Biochemist: What is the target, and where does the binder sit? Its sequence is: MLEKLEQHPKFASARTVLLYYSLDDEVQTHDFVEKWHRQKTVLLPVVKGDELELRIYTGRQNLKIGEAYHIEEPTGEAFTAYEKIDLAIIPGVSFDARGNRLGRGKGYYDKLLPLLHSYNIGICYNFQINEKLPVEPFDRRMDEVWTENGILK

The starting design, an 83-residue minibinder, is: NRRRRREIERAEAIIVGFALRRANGHLTSERLKERIEELAEVVGDEEVMEEAIRRAFEEVGELIEESEEEVVERLREFFRRLR

Computed backbone of the complex, before any changes:
């Protein structure tokens, strides 16, 4: 899935990308993040209170275990130039073919997505696709949704 | 009670999503228990969680190694500790 994603025109041309540092139950991103951080500005989200703070990933040696999900997080300064983010790869519990997204319930991405000007791609396993998601009016939809079986949107 | 119904539906969908991850080999049964407890903390409403669990079991209960009663009992203990 991610090998095909790196061929996407929007990824190929992107200078600043928002990725995620996968949990064990998500599409795995650790190697993808490591591959691309030397060639692009790679941002990872870090939980700070009830919001996500974005930080530049500078290599595995600059990670530490986070409080919220016991995952490794970058230790650098906050990145706040949201308009400079070209592309974002977004996880979720579920997506649908219209680009709607269901998160884990804390609202982290729901607060972040409205601030982004990026092209947003949701990625998940095919079994995570749902025809009907409980969504609110004005929730930001993904521009594309990808699974191991191909692009749904 | 539209707000409460939406909370139940959202919680149910999340539980179903985790159960599907377990069934597809991307989540262990122990981690599924942790995900449900994390959701319970976020929801903060025992009645919403119990109804969401009941609905999730109707939909995908065969994918969850515990019985509905076991999950509800653990959920009640979790909320008792929060008080």
């Amino acid at each position: 899935m991610l090998e095909k994603l790196e061929q996407h025109p929007k990824f190929a041309s992107a200078r600043t990308v928002l990725l995620y540092y996968s949990l064990d139950d998500e599409v795995q991103t650790h190697d993808f993040v490591e591959k691309w951080h030397r060639q692009k500005t790679v941002l990872l989200p870090v939980v700070k209170g009830d919001e996500l703070e974005l930080r530049i990933y500078t290599g595995r040696q600059n990670l530490k275990i986070g409080e919220a999900y016991h995952i490794e997080e970058p230790t650098g300064e906050a990145f706040t130039a949201y308009e400079k983010i070209d592309l974002a790869i977004i996880p979720g519990v579920s997506f649908d073919a219209r680009g709607n997204r269901l998160g884990r319930g804390k609202g982290y991405y729901d607060k972040l997505l409205p601030l982004l000007h990026s092209y947003n791609i949701g990625i998940c396993y095919n079994f995570q696709i749902n025809e009907k998601l409980p969504v609110e009016p004005f929730d930001r939809r993904m521009d594309e949704v990808w699974t191991e079986n191909g692009i749904l949107k | 009670n539209r707000r409460r119904r939406r909370e139940i539906e959202r919680a149910e969908a999340i539980i179903v999503g985790f159960a599907l991850r377990r069934a597809n080999g991307h989540l262990t049964s122990e981690r599924l228990k942790e995900r449900i407890e994390e959701l319970a903390e976020v929801v903060g409403d025992e009645e919403v969680m119990e109804e969401a669990i009941r609905r999730a079991f109707e939909e995908v209960g065969e994918l969850i190694e515990e019985s509905e009663e076991e999950v509800v009992e653990r959920l009640r203990e979790f909320f008792r500790r929060l008080r």

Structural biologist: The target is 5-formyltetrahydrofolate cyclo-ligase from Bacteroidota, an enzyme of folate metabolism. All structures and binding effects here are computed, not measured, and may be mistaken.

The site mixes hydrophobic residues (Val93, Leu102, Tyr125, Phe127, Pro134) with acidic ones (Asp24, Asp25, Asp110, Glu136) and a loop bearing Arg104 and Lys106. The binder meets it with its first two helices and the loop between them.

Biochemist: What happens with H26G and V42D in the binder?

Structural biologist: That variant is expected to be a much weaker binder. Originally, His26 in the binder's loop rests against the target's Tyr125 and Phe127, and Val42 in helix 2 against the target's Gly105 and Lys106. The variant has no reliable placement, and either mutation could be responsible.

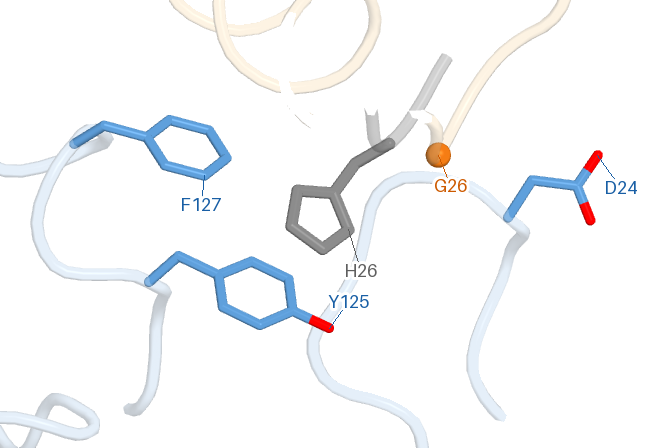
H26G near the target's Tyr125 and Phe127, with the old side chain gray, the new one orange and target residues blue. Dashes in these pictures mark polar contacts in a single prediction; the text goes by what most predictions agree on, which may be fewer bonds.

Biochemist: And R35D?

Structural biologist: A weaker binder is expected. Arg35 in helix 2 forms salt bridges with the target's Asp24 and Asp25, though it also lies near the target's positive Arg104. Aspartate makes no lasting contact, and the binder sits differently, probably because the two target acids repel it.

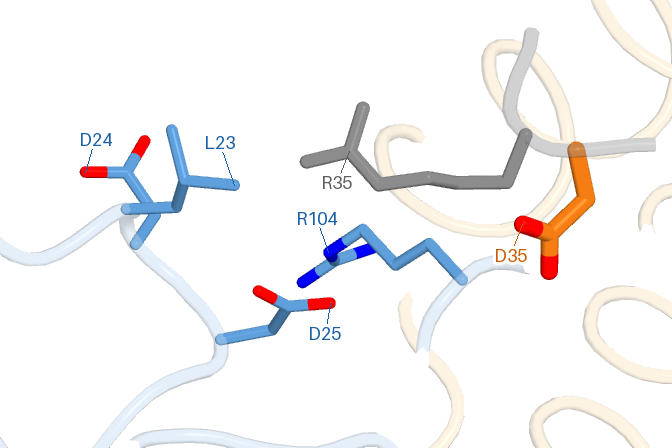
R35D beside the target's Asp24, Asp25 and Arg104.

Biochemist: What about F18D?

Structural biologist: It is expected to bind far more weakly. Phe18 in helix 1 lies against the target's Val93 and Arg104, and with aspartate no convincing complex emerges. A small charged group presumably cannot replace the ring's broad nonpolar surface.

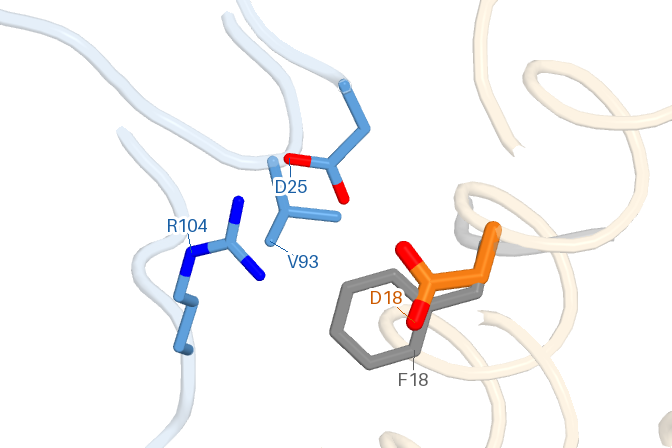
F18D overlaid on the earlier pose, with the target's Val93 and Arg104.

Biochemist: And F18W, at the same position?

Structural biologist: This is expected to be a weaker binder than the start. Tryptophan still meets the target's Val93 and Arg104, but the binder's Arg10 loses its salt bridge to the target's Asp110. The larger ring may nudge helix 1 out of its fit.

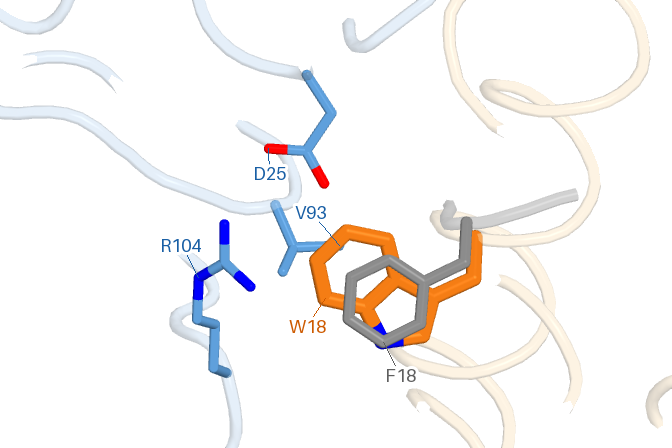
F18W with the target's Asp25, Val93 and Arg104.

Biochemist: How does L20V fare?

Structural biologist: The prediction is a much weaker binder. Leu20 in helix 1 touches the target's Phe127, whereas the valine variant cannot be placed with confidence. Valine is also hydrophobic, but its shorter reach and poorer suitability for helices may both matter.

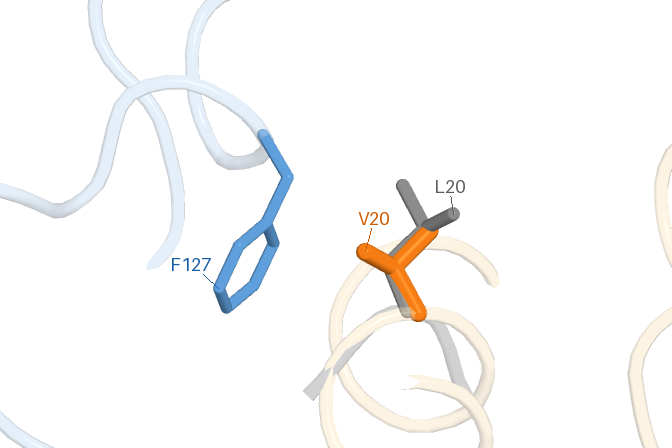
L20V overlaid on the earlier pose, with the target's Phe127.

Biochemist: What does H26P do?

Structural biologist: It is expected to make a far weaker binder, with no dependable bound position. Proline removes the flat ring that lies against the target's Tyr125 and Phe127, and it may also distort the binder's loop by restricting the backbone.

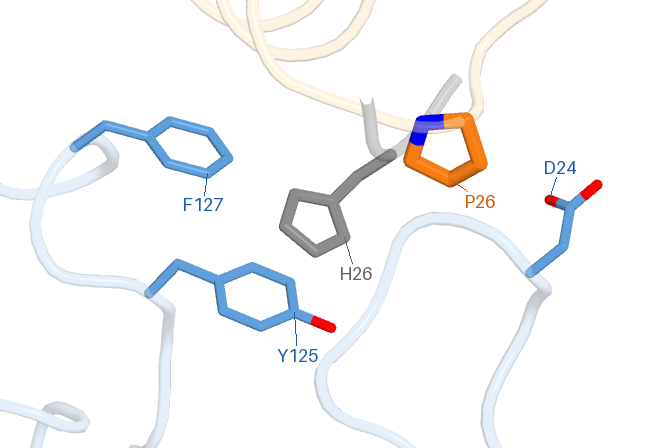
H26P overlaid on the earlier pose, with the target's Tyr125 and Phe127.

Biochemist: And E73R?

Structural biologist: Predicted binding is about the same, so the start remains the working design. Neither side chain at this helix 4 position keeps contact with the target. The binder's Arg10 loses its contacts with the target's Leu102 and Asp110, a change with no evident local explanation.

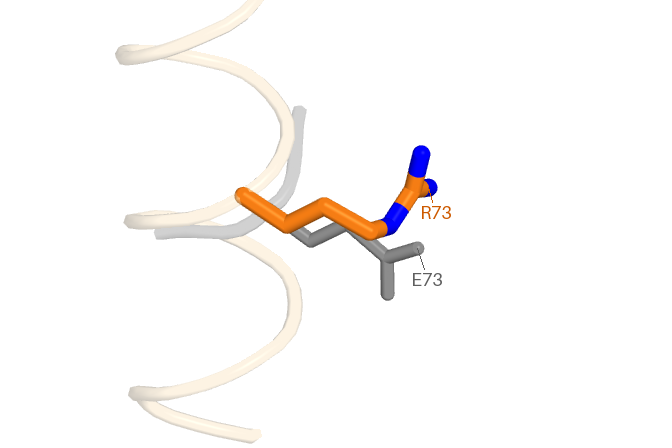
E73R, with no target residue close enough to draw.

Biochemist: What about H26R?

Structural biologist: We expect a much weaker binder. Histidine's packing with the target's Tyr125 and Phe127 gives way to an uncertain placement. A flexible, charged chain seems a poor substitute for a ring between these aromatic neighbours.

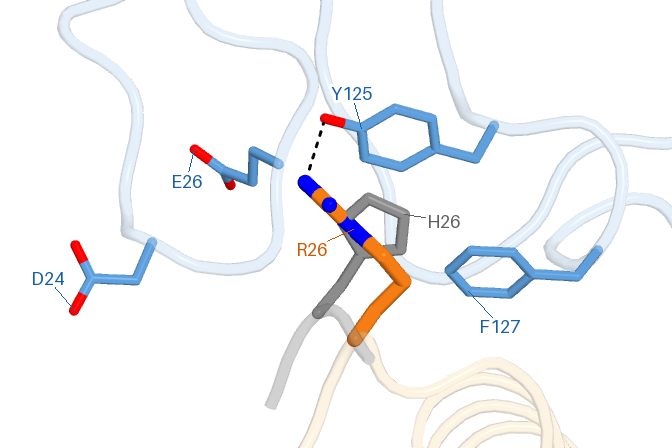
H26R near the target's Asp24, Glu26, Tyr125 and Phe127.

Biochemist: How about R10Y together with N24V?

Structural biologist: Far weaker binding is predicted. In helix 1, Arg10 touches the target's Leu102 and pairs with its Asp110, while Asn24 meets the target's Phe127. The variant has no trustworthy pose. Tyrosine cannot form that salt bridge, but its effect cannot be separated from valine's.

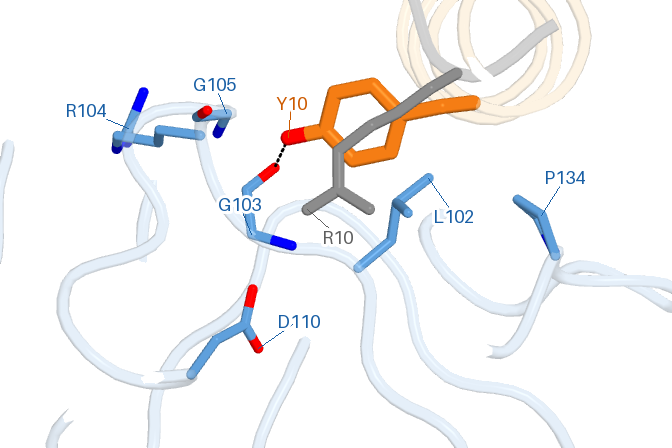
R10Y with the target's Leu102, Arg104 and Asp110.

Biochemist: And R6P with H26Q?

Structural biologist: This pair is expected to be a much weaker binder, and where it would sit is unclear. Proline removes the charge that pairs the binder's Arg6 with the target's Glu136 and may disrupt helix 1. Glutamine offers no ring to the target's Tyr125 and Phe127. Either could contribute.

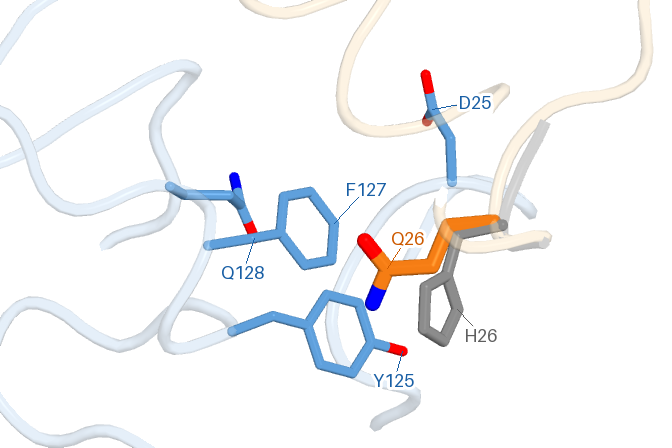
H26Q overlaid on the earlier pose, with the target's Tyr125, Phe127 and Gln128.

Biochemist: What comes of L20R with H26R?

Structural biologist: A far weaker binder is expected. Both original side chains lean on the target's Phe127, and with two arginines no reliable complex appears. H26R alone already has a large effect, so this says little about L20R.

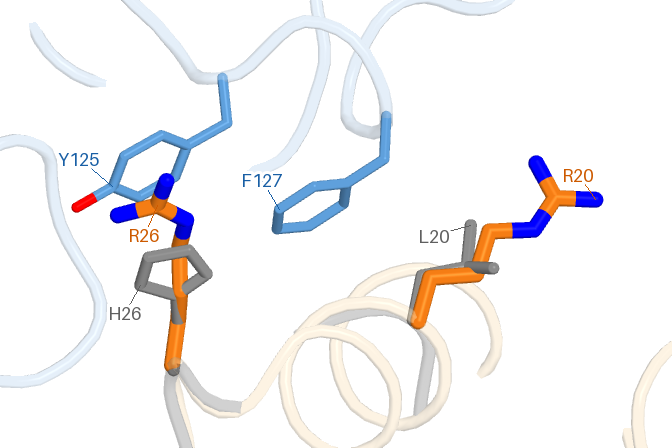
L20R and H26R overlaid on the earlier pose, with the target's Tyr125 and Phe127.

Biochemist: And H26Y?

Structural biologist: This variant is expected to be a stronger binder, and it becomes the working design. Tyrosine keeps histidine's contacts with the target's Tyr125 and Phe127 and also reaches its Asp25. Elsewhere, the binder's Arg21 now touches the target's Val93, and the target's Arg104 gains packing from the binder's Arg35 and a salt bridge from its Glu38. A larger aromatic ring seems to preserve the fit while extending it.

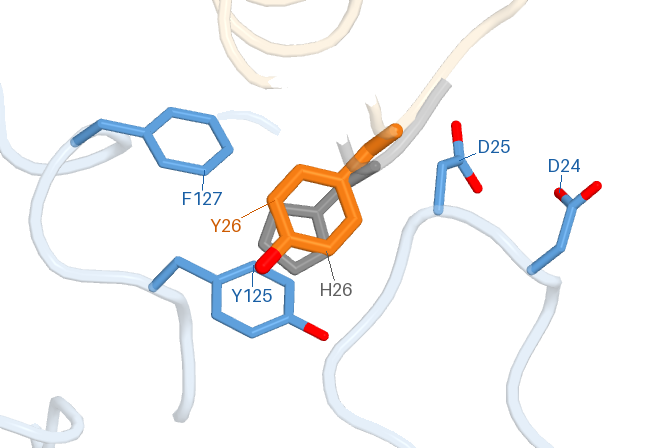
H26Y with the target's Asp25, Tyr125 and Phe127.

Biochemist: On that background, what do N1S and R35Y do?

Structural biologist: Together they give what is expected to be a stronger binder, and both are kept. Position 1 has no steady target contact before or after. Tyr35 trades arginine's salt bridge with the target's Asp25 for hydrogen bonds and packing with both Asp25 and Arg104, though the binder's Arg21 leaves the target's Val93. Removing a positive charge beside Arg104 plausibly helps, but neither mutation is tested alone.

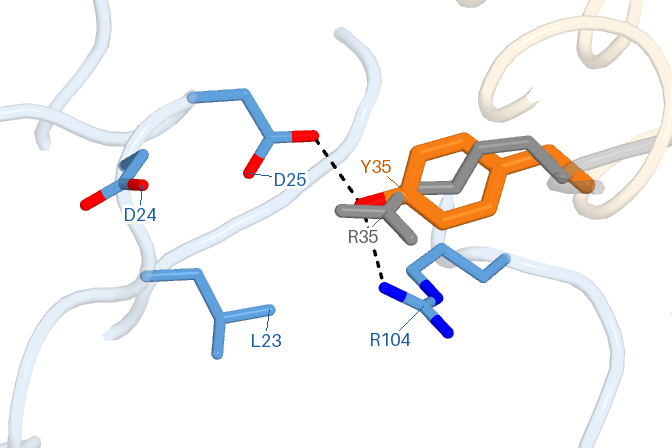
R35Y beside the target's Asp24, Asp25 and Arg104.

Biochemist: What about A13L with E38S?

Structural biologist: Predicted binding is much weaker than the working design's, with no credible placement. Ala13 in helix 1 sits against the target's Pro134, while Glu38 in helix 2 only grazes the target's Lys106. Leucine might crowd a close fit, although serine could also be responsible.

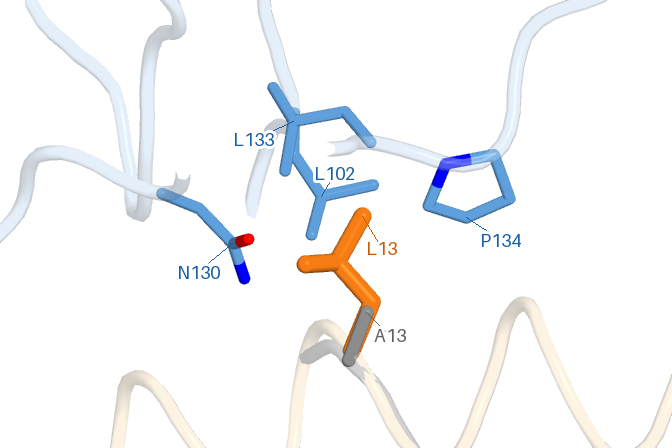
A13L overlaid on the earlier pose, with the target's Leu102, Leu133 and Pro134.

Biochemist: And Y26K?

Structural biologist: It is expected to be a far weaker binder. Tyrosine touches the target's Asp25, Tyr125 and Phe127, while the lysine variant finds no settled position. As with arginine, a positive charge apparently cannot make up for the ring, despite the nearby acids.

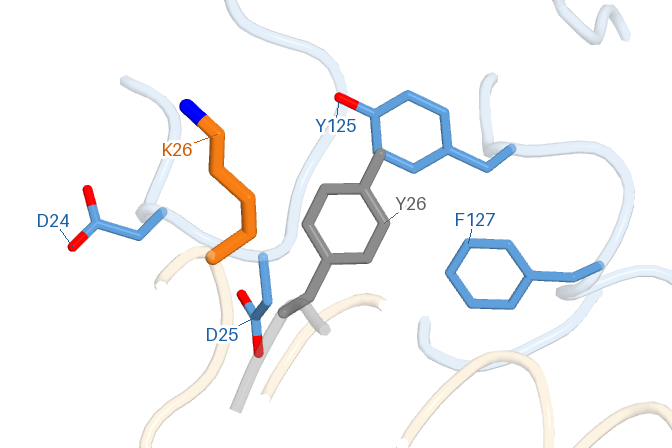
Y26K near the target's Asp25, Tyr125 and Phe127.

Biochemist: How does R21M fare?

Structural biologist: A stronger binder is expected, so it joins the working design. Arg21 in helix 1 lies against the target's Asp25 and Phe127, with a salt bridge to Asp25 and a hydrogen bond to the backbone of the target's Gly92. Methionine keeps only the packing, so the contacts alone do not explain the gain. Perhaps shielding arginine from water costs more than its polar bonds repay.

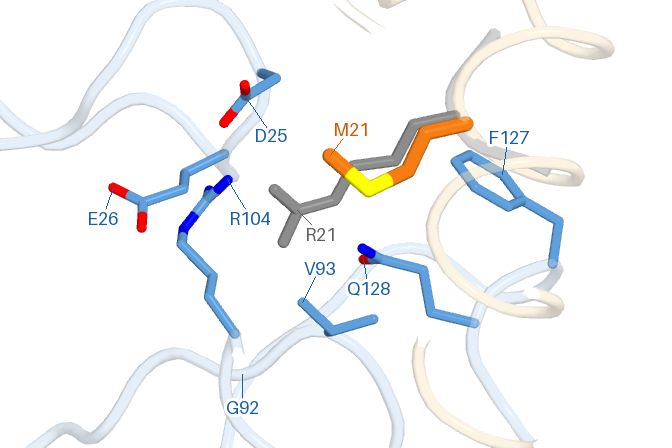
R21M with the target's Asp25, Gly92 and Phe127.

Biochemist: What does Y35E do?

Structural biologist: It is predicted to weaken binding. Tyrosine's hydrogen bonds and packing with the target's Asp25 and Arg104 give way to a salt bridge with Arg104 and a like charge beside Asp25. The binder's Phe18 also loses the target's Val93. New salt bridges from the binder's Arg6 and Glu38, to the target's Glu136 and Lys106 respectively, apparently do not compensate. Between opposite charges, a neutral side chain seems to fit best.

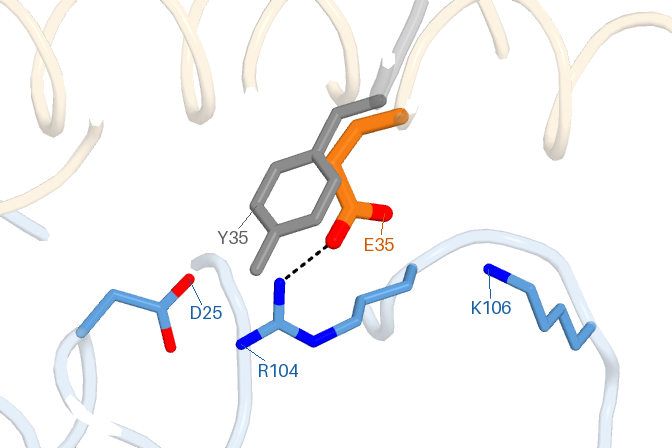
Y35E with the target's Asp25, Arg104 and Lys106.

Biochemist: And L27Y with V42Y?

Structural biologist: That variant is expected to be a weaker binder. Loop position 27 still touches the target's Asp25, and position 42 its Gly105 and Lys106. The binder's Met21 gains contact with the target's Gln128, but Tyr35 loses both hydrogen bonds and its packing against Asp25. Added bulk at either position may shift the binder.

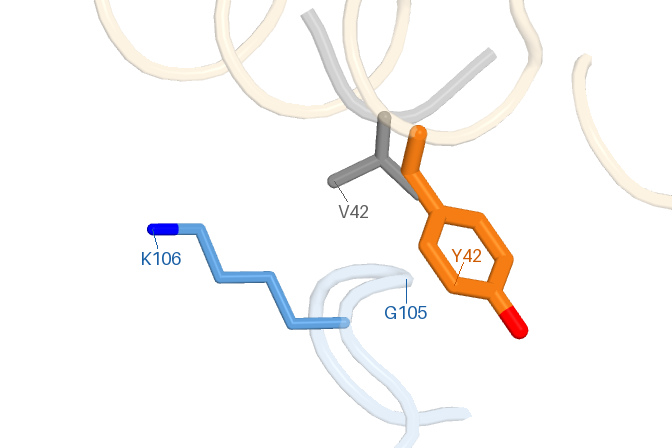
V42Y beside the target's Gly105 and Lys106.

Biochemist: Which design comes out best overall?

Structural biologist: The one carrying N1S, R21M, H26Y and R35Y. It is expected to be a much stronger binder than the start, and its interface is modelled with confidence. Its sequence is: SRRRRREIERAEAIIVGFALMRANGYLTSERLKEYIEELAEVVGDEEVMEEAIRRAFEEVGELIEESEEEVVERLREFFRRLR

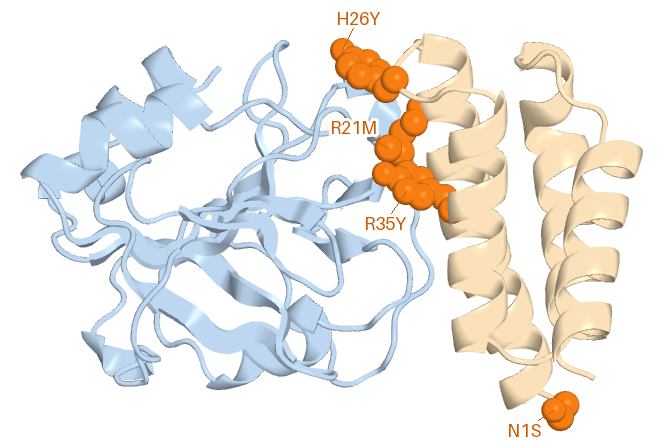
The final complex, with the target pale blue, the binder pale orange and side chains that differ from the start as orange spheres.

Biochemist: So what does this target want from a binder?

Structural biologist: The predictions favor uncharged packing around the target's Phe127: an aromatic ring at binder position 26, preferably tyrosine, with leucine at 20 and methionine at 21. They favor phenylalanine at 18 against the target's Val93 and Arg104, and a neutral, hydrogen-bonding tyrosine at 35 between its Asp25 and Arg104. The binder's Arg10, Ala13, Ile14, Asn24, Leu27, Glu38 and Val42 complete the interface, though none is tested alone.

They disfavor acids at 18 or 35, proline or positive charges at 26, valine at 20 and the bulk of tryptophan at 18. Although the site is rich in charges, well-fitted neutral side chains appear to serve its centre better than extra salt bridges.